# Reading a nanobody interface on a DUF1433 protein

The target was a DUF1433 domain-containing protein from Carnobacterium, and the sequence used may represent just one domain. Its site lay across β-strands and adjoining loops, where many acidic side chains mingled with a few hydrophobic and basic ones.

Target sequence: MNKDQEKKEQQKQLLEAQNEIAIYVVQNYKDVTQIDFDTPLYSKKTGSWSIDLEINQNPDDWLSIKFILEKNKTRIISTRYNQGDFSLKKELDSSNSLDKITVNYGGV

Starting nanobody (VHH): QLQLVESGGGLVQAGGSLRLSCTASGSVYLPGWFRQGPGKEREFVAVINFREDDKYYVDSVKGRFTISRDNAKNTLYLQMNSLKSEDTAVYYCAAKQAINSGLLYWGKGTRVTVSS

All structures and binding outcomes here were computed predictions, not measurements. Each mutant was made from the current lead, the best design up to that point, and compared with it. Numbering runs sequentially along each chain, without an antibody scheme, and residues belong to the nanobody unless marked as the target's.

## Around target Leu41 and the charged contacts

The first mutant was p.Val47Tyr/p.Asp54Asn. Val47 had rested against target Leu41, while Asp54 formed a salt bridge with target Lys66. The calculation disfavored the pair and gave no reliable bound arrangement. Crowding by tyrosine or removal of the charge could have been responsible.

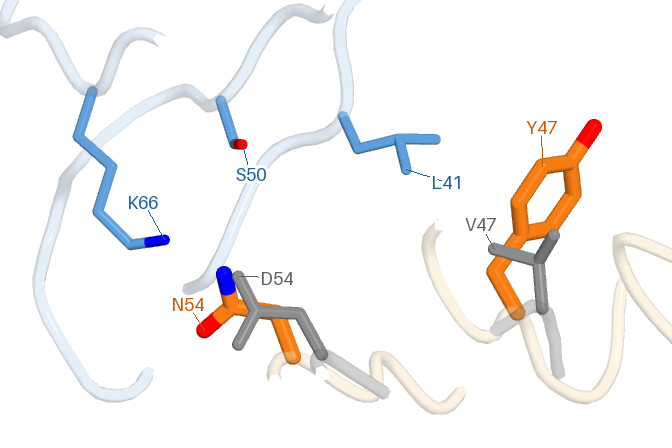
The p.Val47Tyr/p.Asp54Asn swaps are overlaid on the lead's pose, with old side chains gray, new ones orange, and target Leu41, Ser50 and Lys66 blue. In every panel, a dashed line is a polar contact in that particular model; the text goes by what most predictions agree on, which may be fewer bonds.

In p.Leu30Tyr, an aromatic ring replaced a leucine lying against target Asp38. This brought a predicted loss. The nanobody could not be placed with confidence, so a poor fit of the larger ring remained only a plausible explanation.

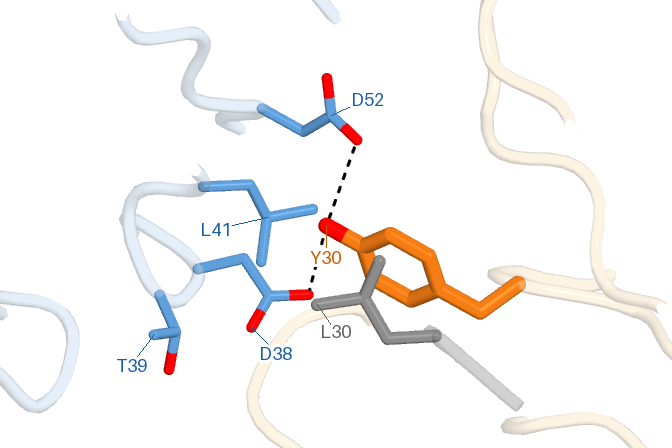
The p.Leu30Tyr swap is shown with target Asp38, Thr39, Leu41 and Asp52.

Next came p.Arg51Lys/p.Asp54Tyr. Arg51 had paired with target Glu54, leaned on target Trp62 and hydrogen-bonded to the backbone of target Pro59; Asp54 had paired with target Lys66. The mutant was disfavored, and its pose was uncertain. Lysine keeps arginine's charge but lacks its flat, hydrogen-bonding guanidinium group, although removing Asp54 may have mattered as much.

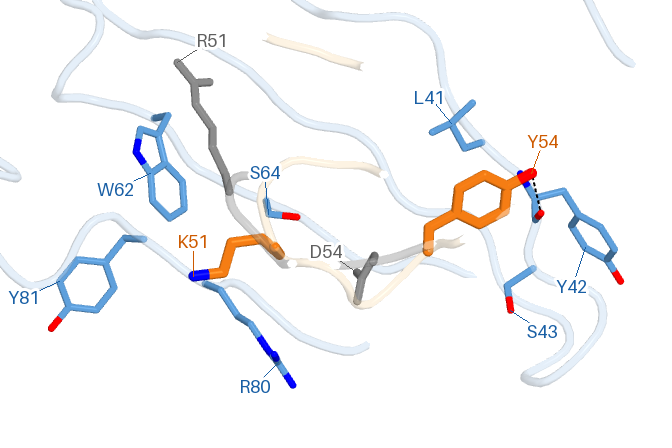
The p.Arg51Lys/p.Asp54Tyr swaps appear with target residues including Leu41, Trp62 and Arg80.

The p.Lys96Tyr/p.Ile99Lys mutant changed a lysine bridged to target Asp38 and an isoleucine nestled among target Asp36, Phe37, Asp38, Leu53 and Glu54. A predicted loss followed, without a dependable complex. Acidic surroundings did not guarantee a home for the new lysine, perhaps because isoleucine's shape, or the original salt bridge, was worth more.

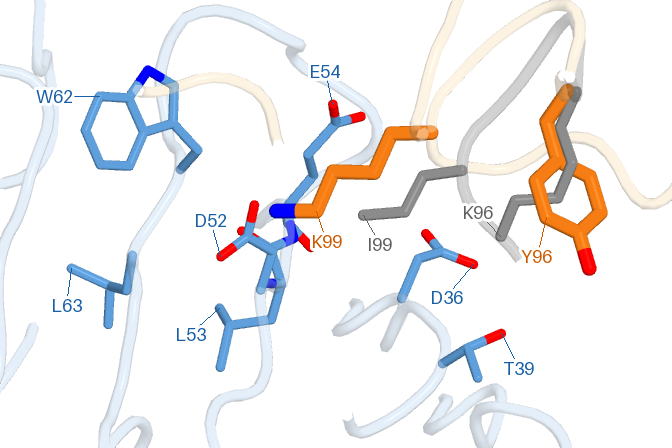
Overlaid on the lead's pose, p.Lys96Tyr/p.Ile99Lys appears with target residues including Asp36, Leu53 and Glu54.

With p.Asp54Glu/p.Tyr56Leu, the acid facing target Lys66 grew longer. The replaced Tyr56 had touched target Leu41, Tyr42 and Ser43 and hydrogen-bonded to target Ser50. The calculation disfavored this mutant, leaving the starting design as the current lead. No trustworthy pose emerged, but leucine offers neither ring nor hydroxyl, and glutamate might have misplaced the charge.

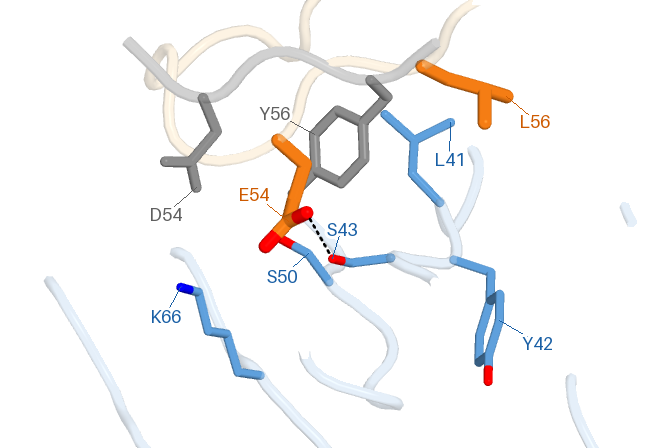
The p.Asp54Glu/p.Tyr56Leu swaps are drawn with target Leu41, Tyr42, Ser43, Ser50 and Lys66.

## The strand face and the loop at target Pro59

In p.Glu52Tyr/p.Ala98Asn, the outgoing glutamate had hydrogen-bonded to target Ser64 and formed a salt bridge with target Arg80; the alanine had no steady partner. The result was a predicted gain, and both swaps entered the current lead. Tyr52 lay against target Leu41, Ser50 and Asp52, and Asn98 reached target Pro59. The pose shifted too: Tyr29 moved from target Glu54 to target Asp38, which Leu30 released, and Ser27 hydrogen-bonded to target Asp60. Better overall seating probably helped, though neither swap could be credited alone.

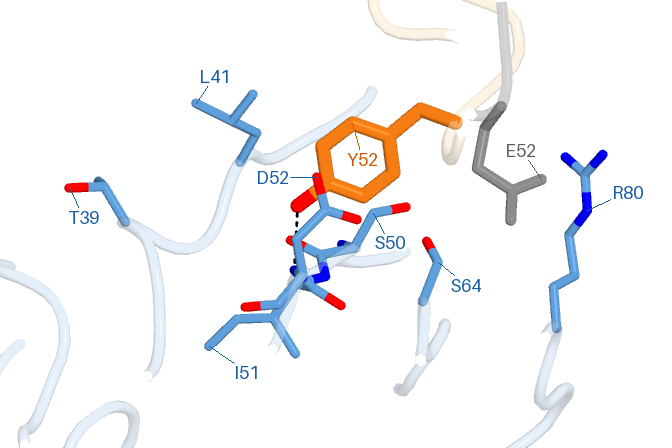
The p.Glu52Tyr swap is shown with target residues including Leu41, Ser50, Asp52, Ser64 and Arg80.

The p.Phe50Tyr/p.Arg51Leu mutant altered two neighbors. Phe50 had only grazed target Trp62, whereas Arg51 contacted target Asp52 and Trp62 and bridged to target Glu54. The predicted loss was large, with no convincing placement. Removing a positive charge from between acids seemed a likely contributor.

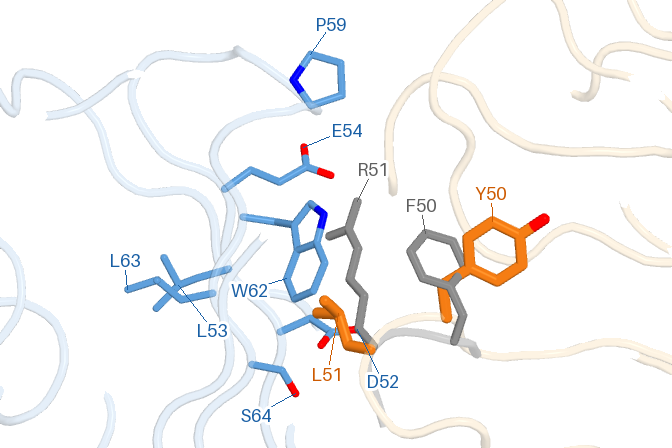
The p.Phe50Tyr/p.Arg51Leu swaps are laid onto the lead's pose near target Asp52, Glu54 and Trp62.

Two rings gave way to aliphatic chains in p.Tyr29Leu/p.Phe50Met. Tyr29 had packed against and hydrogen-bonded to target Asp38 and Asp52, while Phe50 brushed target Trp62. The calculation strongly disfavored the pair and left the pose unresolved. Leucine may have filled tyrosine's space poorly, with methionine's share unknown.

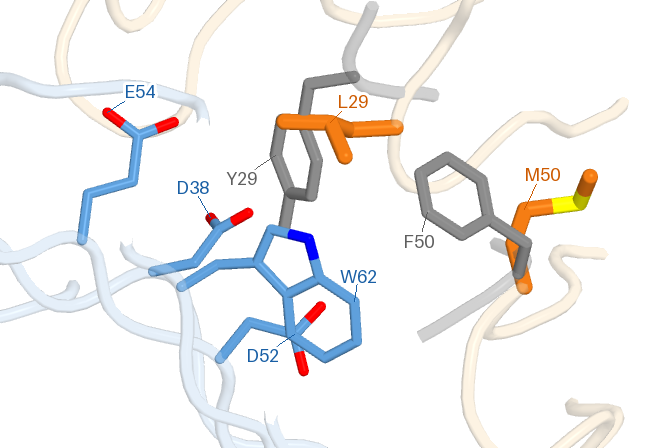
The p.Tyr29Leu/p.Phe50Met swaps appear beside target Asp38, Asp52, Glu54 and Trp62.

The p.Tyr29Glu/p.Asn98Val mutant replaced that same tyrosine between the target's aspartates, along with the asparagine touching target Pro59. It produced a large predicted loss and no reliable complex. Repulsion between Glu29 and the target's acids was a reasonable suspect, although valine might also have contributed.

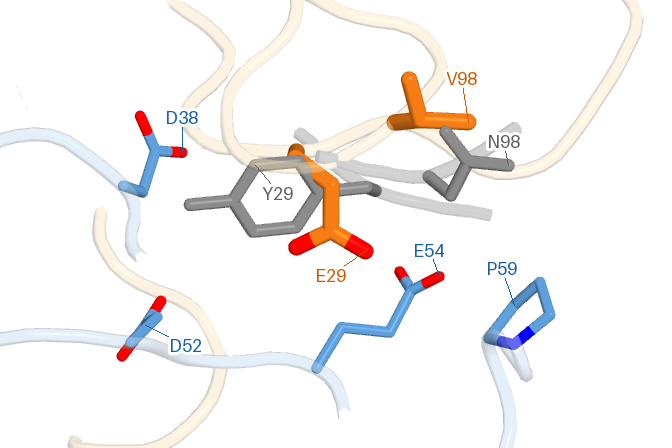
Target Asp38, Asp52, Glu54 and Pro59 are drawn with p.Tyr29Glu/p.Asn98Val.

In p.Phe50Trp/p.Arg51Lys, the ring skimming target Trp62 was enlarged and the arginine paired with target Glu54 became lysine. This was strongly disfavored, and the binding geometry was uncertain. Keeping the charge had again been insufficient, suggesting a need for arginine's shape, a lack of room for tryptophan, or both.

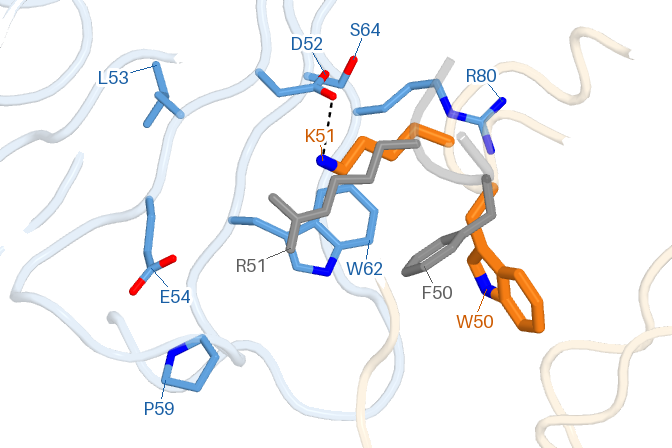
The p.Phe50Trp/p.Arg51Lys swaps are shown with target residues including Asp52, Glu54 and Trp62.

The p.Phe50Val/p.Asn100Asp mutant shrank the residue near target Trp62 and changed an amide hydrogen-bonded to target Asp36. A large predicted loss resulted, with no credible pose. Aspartate would have set one acid against another, while valine may have removed support within the nanobody.

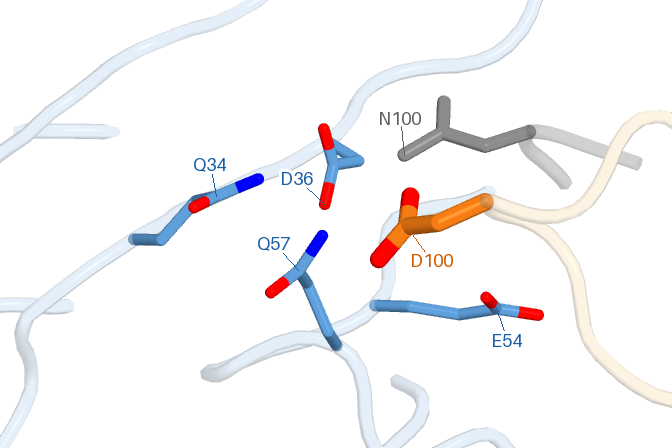
The p.Asn100Asp swap is overlaid on the lead's pose with target Gln34, Asp36, Glu54 and Gln57.

Before p.Ser27Arg/p.Tyr52Thr, Ser27 had touched target Pro59 and hydrogen-bonded to target Asp60, while Tyr52 covered target Leu41, Ser50 and Asp52. The calculation favored this mutant, which became the current lead. Arg27 kept the proline contact and formed a salt bridge with target Asp60, and Thr52 made a backbone hydrogen bond with target Arg80. Arg51 lost contact with target Asp52, and Asp53 lost its bridge to target Arg80. The new charge pair may have outweighed those losses, but neither swap was tested alone.

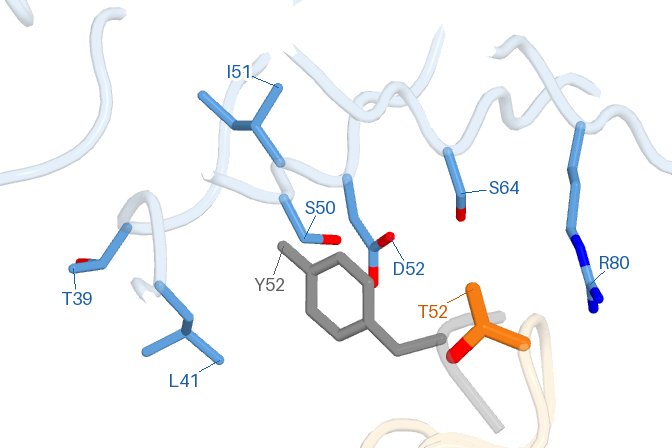
The p.Tyr52Thr swap appears with target residues including Leu41, Ser50, Asp52 and Arg80.

## The first binding loop and the target's acidic patch

The p.Tyr29Arg/p.Arg51Gln mutant replaced the tyrosine bonded to target Asp38 and Asp52 and the arginine against target Glu54 and Trp62. It gave a predicted loss. Arg29 bridged to target Asp38 and Glu54, and Gln51 hydrogen-bonded to target Trp62. Val47 and Tyr56 gained contacts with target Leu41 and Ser50, respectively, while Asn100 lost its hydrogen bond to target Asp36. The new salt bridges apparently could not make up for the original pair's fit.

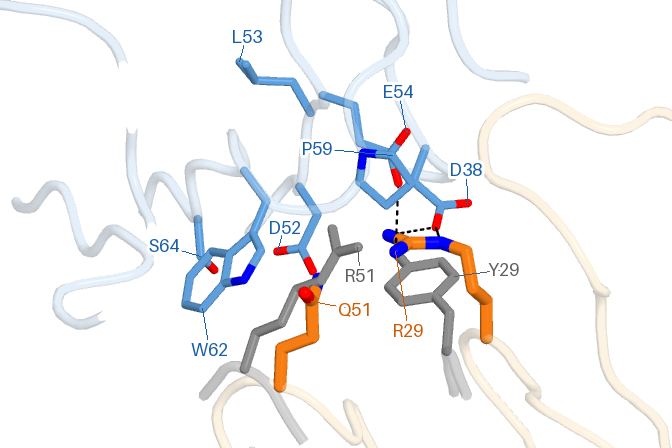
The p.Tyr29Arg/p.Arg51Gln swaps are drawn with target residues including Asp38, Asp52, Glu54 and Trp62.

The single swap p.Pro31Met changed a residue with no steady target contact. It brought a large predicted gain and was carried into the current lead. Met31 had no steady target partner either. Elsewhere, Asn100 gained a backbone hydrogen bond with target Glu54 and contact with target Gln57 but lost its bond to target Asp36, and Thr52 lost its bond to target Arg80. These exchanges did not readily explain the size of the gain. Replacing rigid proline may have relaxed the loop or improved internal packing.

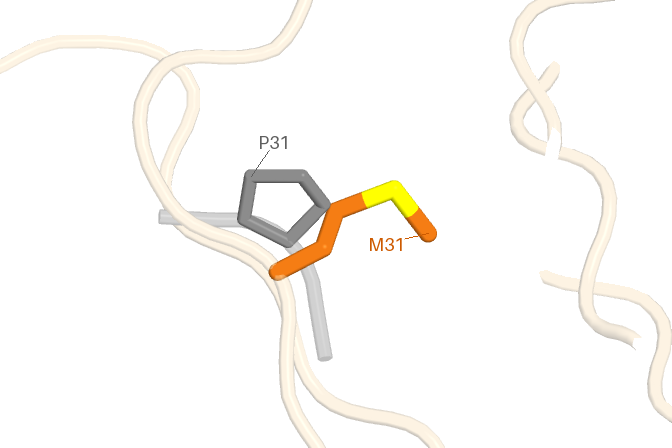
The p.Pro31Met swap is shown with no target residue close enough to draw.

With p.Tyr29Phe, the ring lost the hydroxyl that had hydrogen-bonded to target Asp38 and Asp52. The prediction was essentially unchanged, so the current lead kept tyrosine. Phe29 still rested on both acids; Asp54 regained its bridge to target Lys66, and Arg51 lost packing against target Glu54. The ring therefore seemed to matter more than its hydrogen bonds.

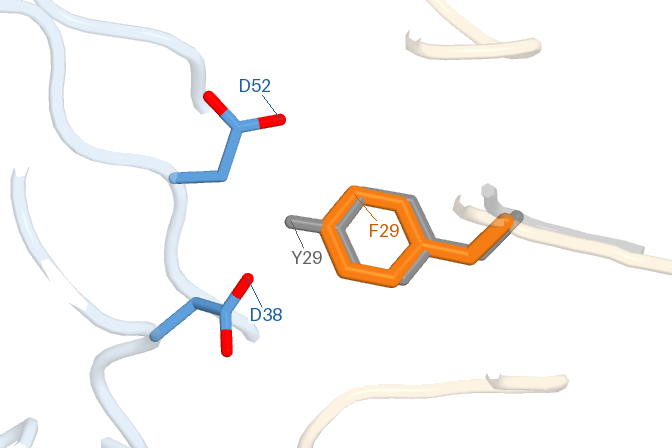
The p.Tyr29Phe swap appears beside target Asp38 and Asp52.

In p.Tyr29Leu/p.Arg51Tyr, the ring on those target aspartates was replaced together with the arginine engaging target Glu54, Pro59 and Trp62. The calculation strongly disfavored the mutant and could not place it reliably. Losing aromatic packing and a salt bridge at once was a plausible cause.

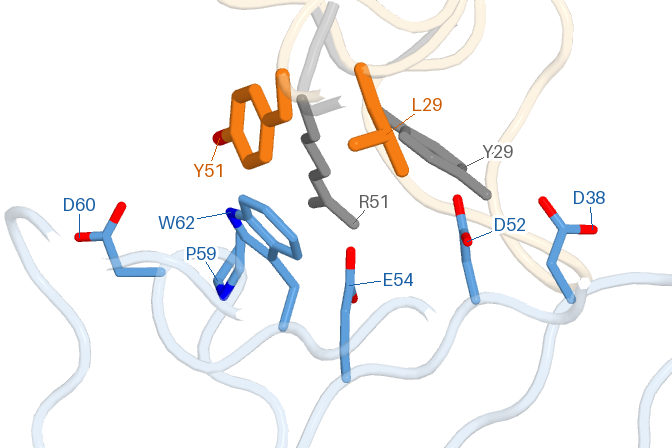
Overlaid on the lead's pose, p.Tyr29Leu/p.Arg51Tyr appears with target residues including Asp38, Asp52, Glu54 and Trp62.

## The whole interface

The best design of the series carried p.Ser27Arg/p.Pro31Met/p.Glu52Thr/p.Ala98Asn. It showed a large predicted gain over the start and a confidently modelled interface.

Its sequence: QLQLVESGGGLVQAGGSLRLSCTASGRVYLMGWFRQGPGKEREFVAVINFRTDDKYYVDSVKGRFTISRDNAKNTLYLQMNSLKSEDTAVYYCAAKQNINSGLLYWGKGTRVTVSS

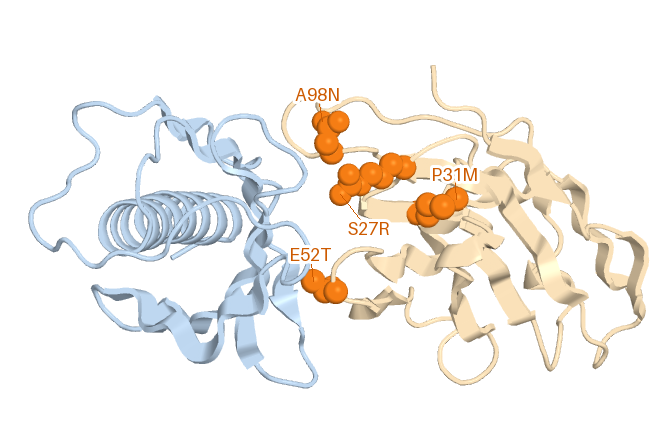
The whole complex is shown with the target pale blue, the nanobody pale orange, and side chains differing from the start as orange spheres.

The predictions favored a binder that met this acidic face with both charge and shape. Arg27, Arg51 and Lys96 paired with target Asp60, Glu54 and Asp38, respectively. Position 29 suited an aromatic ring, tyrosine or phenylalanine, over target Asp38 and Asp52. Ile99 supplied broad nonpolar packing across the strands, and Tyr56 covered target Leu41. Neutral amides at 49, 98 and 100 met target Asp52, Pro59 and Gln57, respectively, while small Thr52 and acidic Asp54 faced target Arg80. Away from direct contact, methionine was strongly preferred to proline at 31.

The predictions argued against tyrosine at 30 and, less certainly because the swaps came in pairs, against acids at 29 or 100, leucine at 29, lysine at 99, and replacing Phe50, Arg51 or Asp54.